A nanobody against a cyanobacterial TPR repeat-containing protein, edit by edit

The target is a TPR repeat-containing protein from Cyanobacteriota, and the binder is a nanobody of 125 residues. Residues are numbered sequentially along each chain.

Target sequence: MDSLFIDSLLEDLKNPEQTVRDQATRKIWHIWFQQKGVHGLSMIERSQKLMDSGEIAEAEALLTELINDQPDFAEAWNRRAFLYYTTGEYSKSLRDCRMVIQINPVHFGALHGLGLCYVAMGEYVEAIRAFHRALEIQPYSQVNQKLILECTFRLN
Starting nanobody sequence: DVQLVESGGGLVQPGGSLRLSCAASGRFASHKTMGWFRQAPGKEREFVVAISGLGVTEDAVSLEGRFTISRDNAKNTVYLQINSLRPEDTAVYYCASGYEWPNPGYPLRQQYDYWGQGTLVTVSS

Co-folded model of the target and the binder:
Amino acid sequence: MDSLFIDSLLEDLKNPEQTVRDQATRKIWHIWFQQKGVHGLSMIERSQKLMDSGEIAEAEALLTELINDQPDFAEAWNRRAFLYYTTGEYSKSLRDCRMVIQINPVHFGALHGLGLCYVAMGEYVEAIRAFHRALEIQPYSQVNQKLILECTFRLN
Amino acid sequence: DVQLVESGGGLVQPGGSLRLSCAASGRFASHKTMGWFRQAPGKEREFVVAISGLGVTEDAVSLEGRFTISRDNAKNTVYLQINSLRPEDTAVYYCASGYEWPNPGYPLRQQYDYWGQGTLVTVSS
Repeated sequence: MDSLFIDSLLEDLKNPEQTVRDQATRKIWHIWFQQKGVHGLSMIERSQKLMDSGEIAEAEALLTELINDQPDFAEAWNRRAFLYYTTGEYSKSLRDCRMVIQINPVHFGALHGLGLCYVAMGEYVEAIRAFHRALEIQPYSQVNQKLILECTFRLN
Repeated sequence: DVQLVESGGGLVQPGGSLRLSCAASGRFASHKTMGWFRQAPGKEREFVVAISGLGVTEDAVSLEGRFTISRDNAKNTVYLQINSLRPEDTAVYYCASGYEWPNPGYPLRQQYDYWGQGTLVTVSS
């Protein structure tokens, strides 16, 4: 059931009409954030509030505990990847992005994040590959299209 | 938390130009996606333009490039340059802040957590 529903939404990301694509994106987002129910969602929201208030160590500890308790919760890994990116710990961020992608191979947010990690590390070939994988899922993503062009320019 | 304060609105003549400013406070401002939205009387809020933390921009195709966003991370400020103003551009313009990541993916136009109070732009008819 969930697999077939997600497949339908993933097809809608390729619809030529922007309204259909935007609605599909919001629905996919909603499903991923609720993977572990209300408790999982509240923990993700708490982690973001801690990050926004500058309580980085507390946010990291919260997300790490959540990962230890529920290692298949893709969004917990994704949020910790983001935390590590914002602190400049790009290798840790990249490892967590790979865990998200291992759990959920169509997680276009983590594929985008993986590409950003590679950009920050100066690995432009790998960045292009990550952004291209994200574009296979969201072909109308202007951000990913522009990032590929930028990385290609940096190689030449 | 992030606080957003817009300024620069006012009354302008058709064909004119206007520059709006949005001062952002709070931590991680340099990693945030910043965006401009607008809401005309009786209409829904609509996306205008956004800029990512890395400087990548996205704009609404229907606005035909008349709206340009830029950011000055040293001042935690984003700007909206509006050119060739038309009466239909009359609206309250809102600055918004979000993240391109970790909120899935892509949509610079969809994922904004913090909003300013708005600044009114009136284009005379």

The structures and the changes in binding described here are both outputs of a computational model; none of them has been measured.

The first design makes two replacements in the starting nanobody: V to T at position 56 in CDR2 and R to Y at position 109 in CDR3. In this variant, the binder's hold on the target is predicted to be weaker, so the starting design remains the current lead. There, V56 rests against the target's V143, K146 and L147, while R109 forms a salt bridge with the target's D22. The model places neither new side chain reliably. A likely reason is that tyrosine has no charge to offer D22, though the two effects cannot be separated.

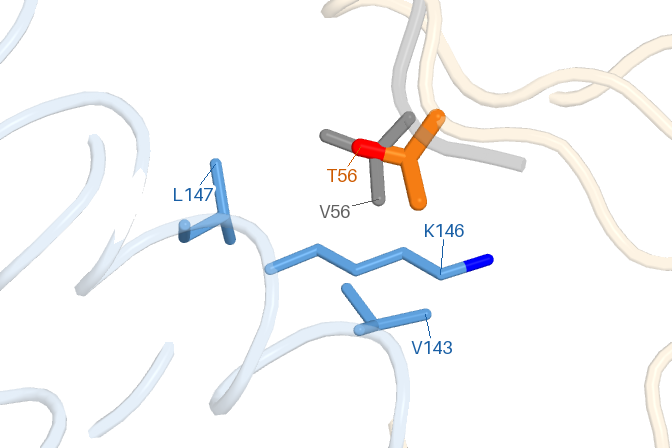
V to T at position 56, near the target's V143, K146 and L147, with the old side chain in gray, the new one in orange and the target's residues in blue. Only one of the repeated predictions is pictured each time, with dashes for its possible hydrogen bonds; a bond that most other predictions lack is treated as absent in the text.

The next design changes two CDR3 residues, W to L at position 101 and Y to L at position 106. Under this pair, binding to the target is predicted to be worse, and the current lead stays. In the lead, W101 hydrogen-bonds to the target's N78 and nestles among A81, F82, Y85, C97 and G113, whereas Y106 only grazes Q138 and V143. No reliable placement emerges for either leucine. Leucine is greasy but smaller than tryptophan and cannot hydrogen-bond through its side chain, which may be why it is a poor substitute.

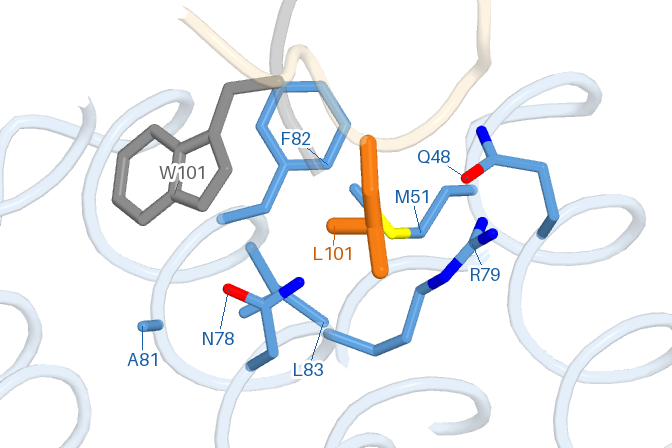
W to L at position 101, laid onto the earlier design's pose, with the target's N78, A81 and F82 among the residues drawn.

Position 101 changes again, this time W to D, together with L to V at position 108, also in CDR3. Put simply, the pair is predicted to make this binder stick to the target far less tightly, and the lead is kept. The same tryptophan contacts are at stake, along with those of L108, which leans on the target's V143. The model is unsure where both new side chains go. A charged aspartate probably suits the largely nonpolar surroundings of W101 badly.

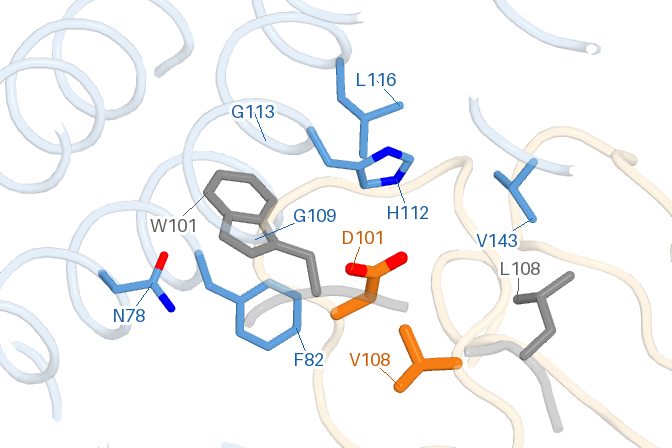
W to D at position 101 and L to V at position 108, laid onto the earlier design's pose, near the target's N78, F82, L116 and V143.

Now W becomes G at position 101, again with Y to L at position 106. With these replacements, the association of this binder with the target seems, by prediction, to deteriorate, and the lead does not change. Glycine has no side chain to fill the space between the target's A81, F82 and Y85 or to reach N78, which probably accounts for at least part of the loss. The modelled pose is again too uncertain to show what replaces those contacts.

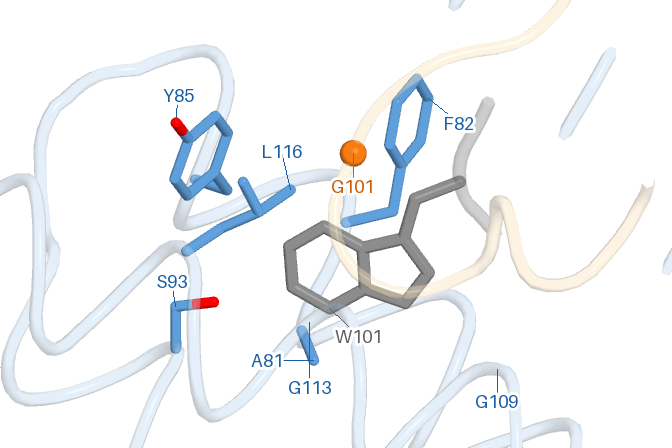
W to G at position 101, near the target's A81, F82, Y85 and L116.

Two aspartates enter CDR3 in the next design, N to D at position 103 and G to D at position 105. In this variant, the binder's hold on the target is predicted to be weaker, and the current lead stands. Both original residues make only light contact, N103 with the target's W29, F33 and R79, and G105 with F108, H112 and Q138. The new pose is uncertain, so the contacts do not settle the cause. One possibility is that added charge sits poorly beside the aromatic W29, F33 and F108.

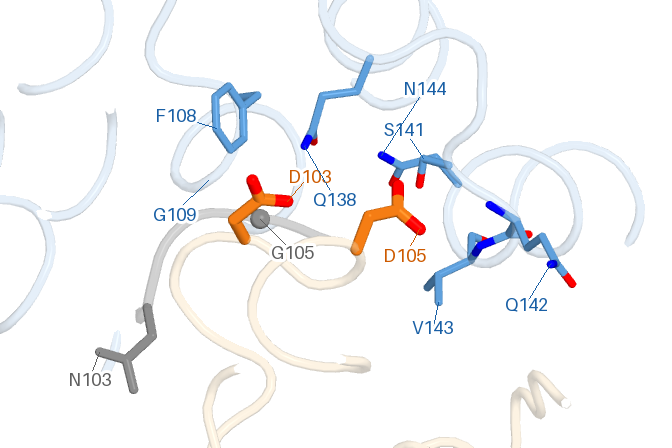
N to D at position 103 and G to D at position 105, laid onto the earlier design's pose, near the target's F108, Q138 and V143.

The next design pairs P to F at position 102 with Q to E at position 110, both in CDR3. Under these replacements, binding to the target is predicted to be better, and this design becomes the current lead. F102 keeps the neighbors P102 had, the target's R79 and F82. At position 110, Q110 hydrogen-bonds to the backbone of D22 and touches T25; E110 instead forms a salt bridge with R26. The new charge pairing is a plausible source of the gain, but the larger aromatic at 102 may share in it.

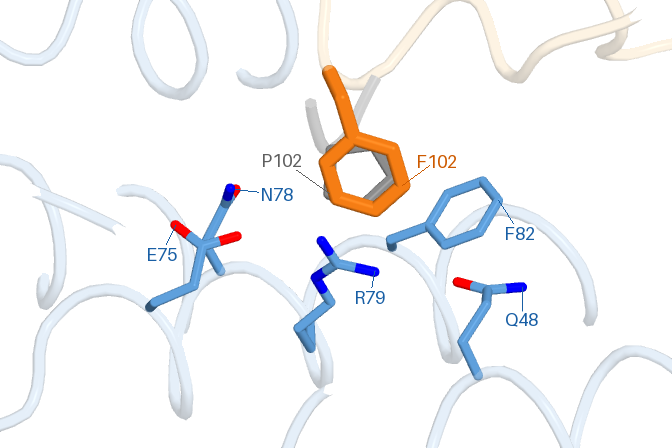
P to F at position 102, near the target's N78, R79 and F82.

From this lead, Y becomes N at position 99 and E becomes R at position 110. Put simply, the pair is predicted to make this binder stick to the target far less tightly, and the lead is unchanged. Y99 lies against the target's Q48 and F82 and hydrogen-bonds to D52, and E110 holds its salt bridge with R26. The new pose is not dependable, but arginine at 110 would put positive charge near the positive R26, a likely penalty.

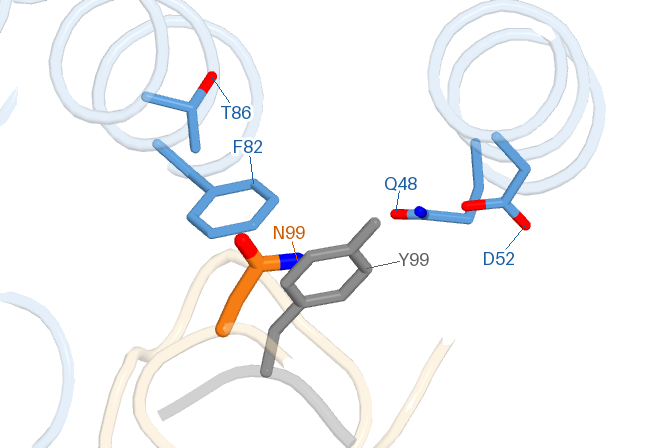
Y to N at position 99, near the target's Q48, D52 and F82.

The same two positions change once more, Y to K at 99 and E to Q at 110. With this pair, the association of this binder with the target seems, by prediction, to deteriorate badly, and the lead remains. Lysine could in principle attract D52, but it lacks the aromatic ring that meets F82, and glutamine cannot form a salt bridge with R26. Either loss might matter, and the unreliable pose does not say which dominates.

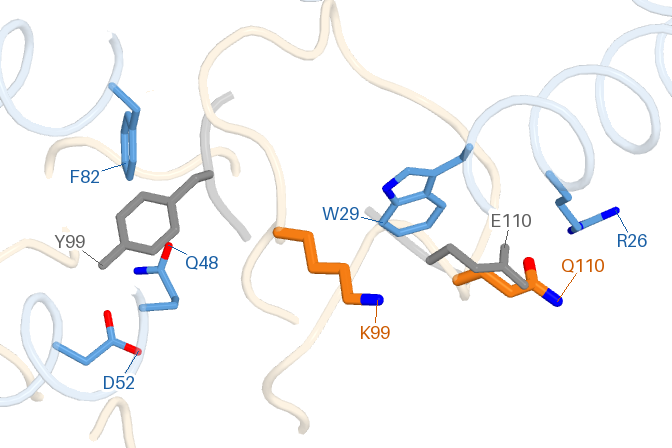
Y to K at position 99 and E to Q at position 110, laid onto the earlier design's pose, near the target's R26, D52 and F82.

Attention moves to two other CDR3 residues, with L to D at position 108 and Q to F at position 111. In this variant, the binder's hold on the target is predicted to be far stronger, and it becomes the current lead. L108 touches the target's D22, T25 and R26; D108 forms a salt bridge with R26. Q111 merely brushes W29, while F111 lies against T25, R26 and W29. W101 also reaches L116. Charge pairing and added aromatic contact both fit the gain, and nothing here separates them.

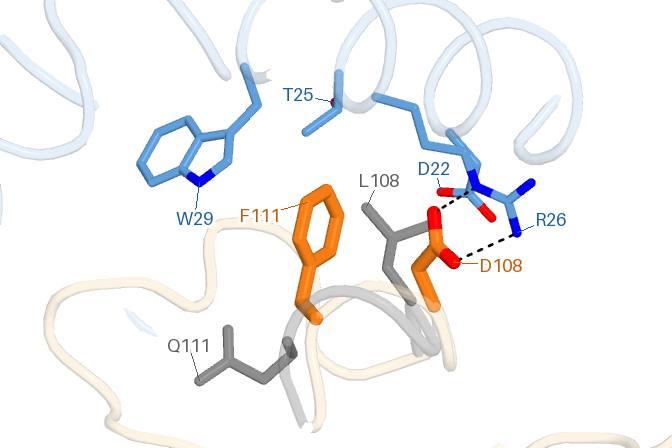
L to D at position 108 and Q to F at position 111, near the target's D22, T25, R26 and W29.

The next design combines D to R at position 59 in CDR2 with D to N at position 108. Under this pair, binding to the target is predicted to be worse, so the lead stays. Residue 59 grazes the target's Q142 before and after. N108 rests on D22 and gives up the salt bridge with R26, as a neutral side chain must. That loss is the likelier cause, even though the binder's R27 gains contact with D52.

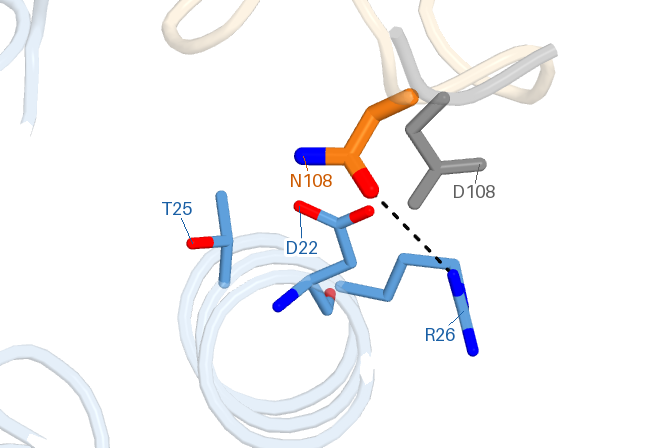
D to N at position 108, near the target's D22, T25 and R26.

Two serines change next, S to R at position 30 in CDR1 and S to I at position 52 in CDR2. Put simply, the pair is predicted to make this binder stick to the target more tightly, and it is now the current lead. Neither serine has a steady contact with the target. R30 only skims T86, but I52 settles against V143 and L147, a greasy side chain meeting greasy neighbors, which probably helps. Elsewhere, W101 gains a hydrogen bond to the backbone of N78 and D108 touches D22, while F28 leaves I56.

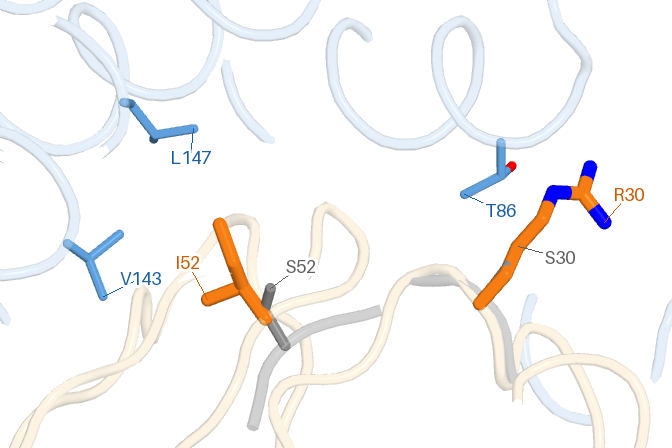
S to I at position 52 and S to R at position 30, near the target's T86, V143 and L147.

Y to A at position 99 now joins E to N at position 100, both in CDR3. With these replacements, the association of this binder with the target seems, by prediction, to deteriorate, and the lead is retained. A99 loses all steady contact, including the hydrogen bond to D52. E100 had bonded to H112 and touched L116; N100 moves to F82. The pose shifts, and the binder's K32 forms a salt bridge with D52, which evidently does not compensate. Alanine is probably too small to do tyrosine's work.

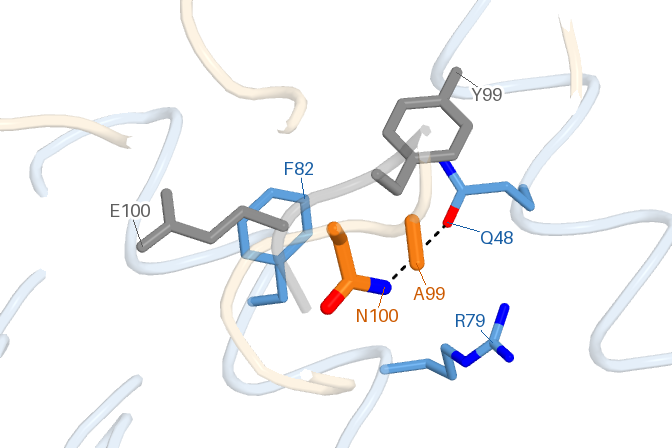
Y to A at position 99 and E to N at position 100, with the old binder laid onto the new pose, near the target's Q48, R79 and F82.

Y to A at position 99 returns, now beside W to F at position 101. In this variant, the binder's hold on the target is predicted to be much weaker, and the lead holds its place. F101 is still aromatic, yet it only grazes F82, losing both hydrogen bonds to N78 and the broad contact from A81 to L116. A99 just touches Q48. Phenylalanine is smaller than tryptophan and has no polar group, which may be why it falls short, although the whole pose also shifts.

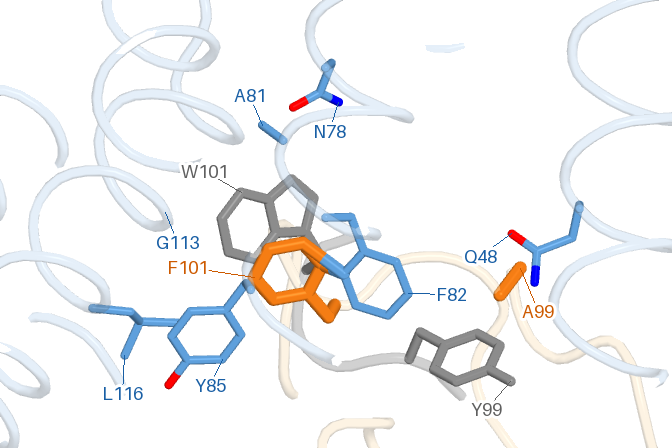
Y to A at position 99 and W to F at position 101, near the target's N78, F82, Y85 and L116.

The next design sets E to Y at position 58 in CDR2 alongside F to Q at position 102. Under this pair, binding to the target is predicted to be far worse, and the lead does not move. E58's side chain hydrogen-bonds to the backbone of Q142 and V143; Y58 touches both residues without those bonds. F102 rests on W29, R79 and F82, while Q102 only skims F33, E75 and R79. Swapping an aromatic side chain for a polar one beside W29 and F82 is a likely part of the cost.

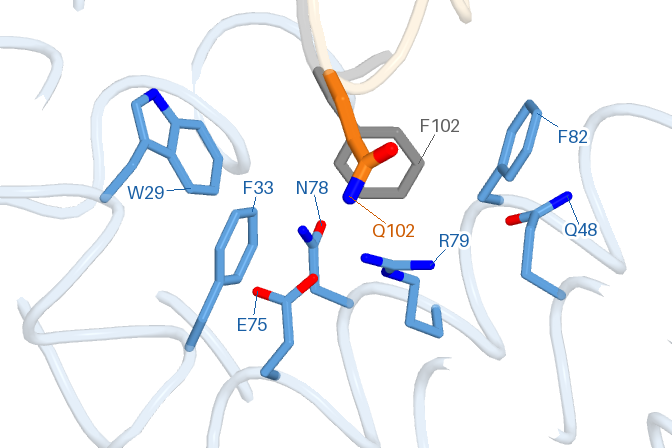
F to Q at position 102, near the target's W29, F33, R79 and F82.

Now come H to Y at position 31 in CDR1 and E to D at position 58. Put simply, the pair is predicted to make this binder stick to the target less tightly, and the lead stays. Y31 keeps its contact with Y85 and T86 and adds a hydrogen bond to the backbone of T86. D58 keeps the negative charge but bonds to Q142's side chain and no longer to the backbone of Q142 and V143. The shorter side chain may explain this. Bonds from D59 to K146 and from E100 to H112 also disappear.

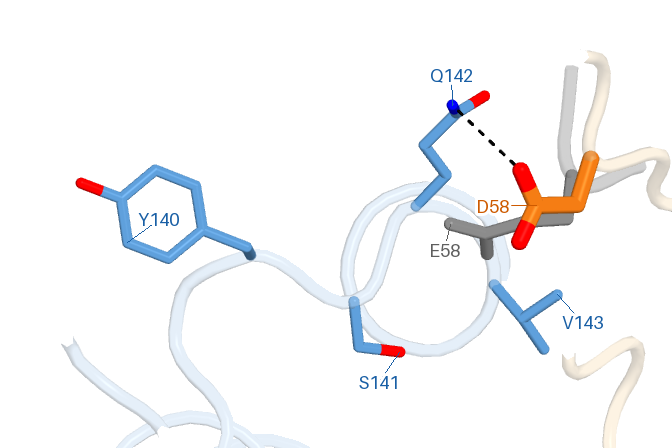
E to D at position 58, near the target's Y140, S141, Q142 and V143.

Two neighboring aromatics change together, W to F at position 101 and F to W at position 102. With this pair, the association of this binder with the target seems, by prediction, to deteriorate sharply, and the lead is kept. W102 takes over much of W101's role, bonding to N78 and lying against A81, F82, Y85, G113 and L116, while F101 barely meets F82. The pose shifts, and I52 and L54 let go of L147. Having a tryptophan nearby seems not to be enough; its position probably matters.

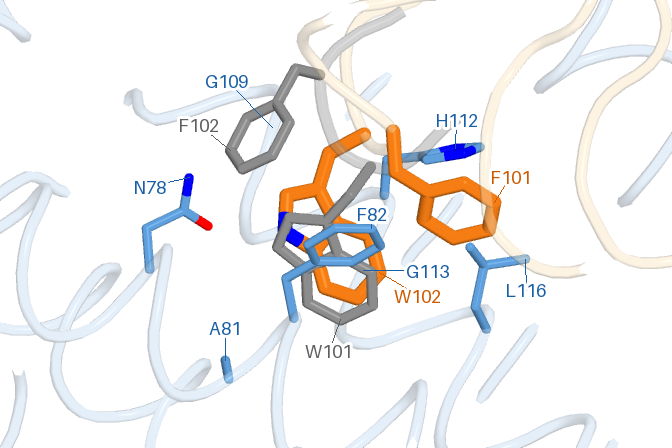
F to W at position 102 and W to F at position 101, near the target's N78, F82, H112 and L116.

The next design joins I to E at position 52 with Y to Q at position 99. In this variant, the binder's hold on the target is predicted to be weaker, and the lead remains. E52 keeps V143 but loses L147, and Q99 only brushes Q48, without the contact to F82 or the bond to D52. The pose shifts too. A charged side chain is a poor match for greasy V143 and L147, a plausible contributor alongside the lost tyrosine.

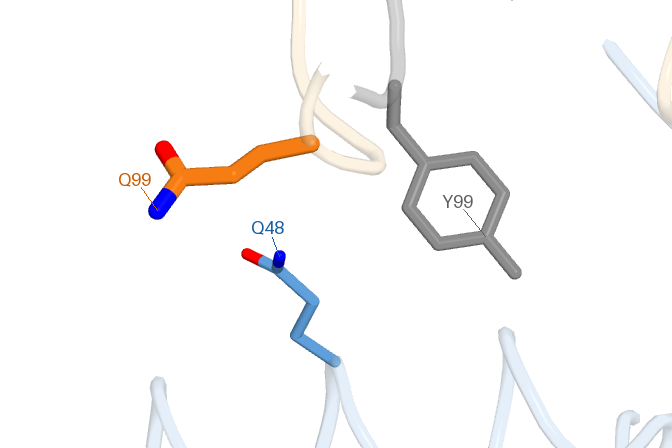
Y to Q at position 99, with the old binder laid onto the new pose, near the target's Q48.

Two histidines follow in CDR3, E to H at position 100 and P to H at position 104. Under these replacements, binding to the target is predicted to be far worse, and the lead is unchanged. H100 still touches L116 but loses the bond to H112. H104 actually gains neighbors, adding W29 and F108 to H112. Meanwhile Y106 loses its hydrogen bond to W29, and D108 leaves D22. Losing the negative charge beside H112 may contribute, but the contacts do not fully explain so large a drop.

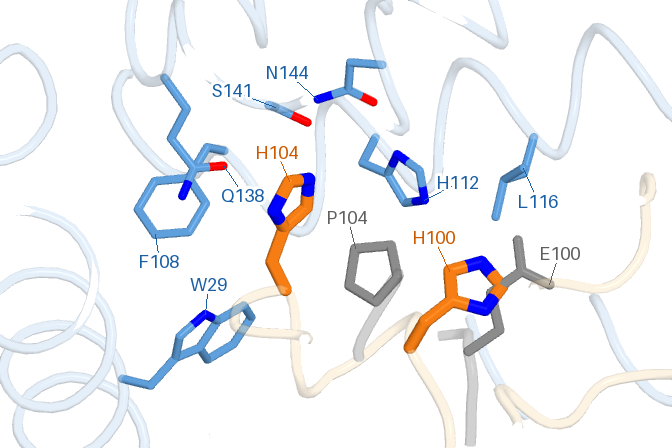
P to H at position 104 and E to H at position 100, with the old binder laid onto the new pose, near the target's W29, F108, H112 and L116.

The best design overall is therefore the one that adds R30 and I52 to the earlier F102, E110, D108 and F111. Its binding is predicted to be far better than that of the starting nanobody.

Best nanobody sequence: DVQLVESGGGLVQPGGSLRLSCAASGRFARHKTMGWFRQAPGKEREFVVAIIGLGVTEDAVSLEGRFTISRDNAKNTVYLQINSLRPEDTAVYYCASGYEWFNPGYPDREFYDYWGQGTLVTVSS

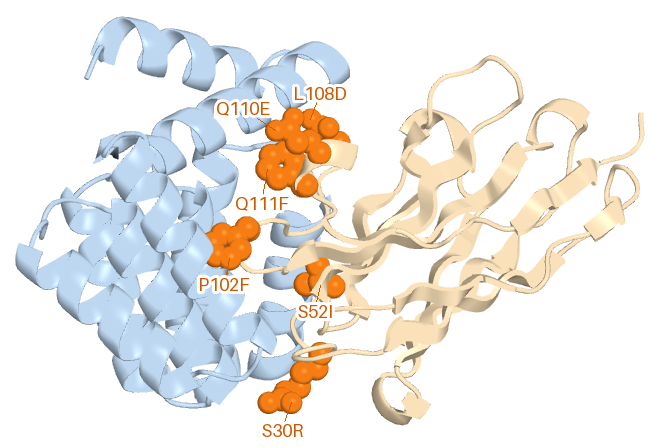
The whole complex of the best design, with the target in pale blue, the binder in pale orange and the side chains that differ from the start as orange spheres.

What the predictions favor is a CDR3 with aromatic side chains at its center and negative charge at its edge. Position 101 wants tryptophan, which fills the pocket around the target's A81, F82, Y85 and L116 and bonds to N78; leucine, aspartate, glycine and phenylalanine all fare worse, though always with a second replacement. Position 99 favors tyrosine, for F82 and D52, over asparagine, lysine, alanine or glutamine, with the same caution. Phenylalanine suits position 102, and glutamine there looks poor.

Near the target's R26, acidic residues at 108 and 110 are favored, with an aromatic at 111 beside W29. Avoid placing positive charge at 110 or giving up the acid at 108. In CDR2, a greasy residue at 52 suits V143 and L147, and glutamate at 58 suits the backbone of Q142 and V143 better than tyrosine or aspartate appears to. Glutamate at 100, facing H112, also looks worth keeping. Because the replacements came in pairs, these are leanings to test one at a time, not settled rules.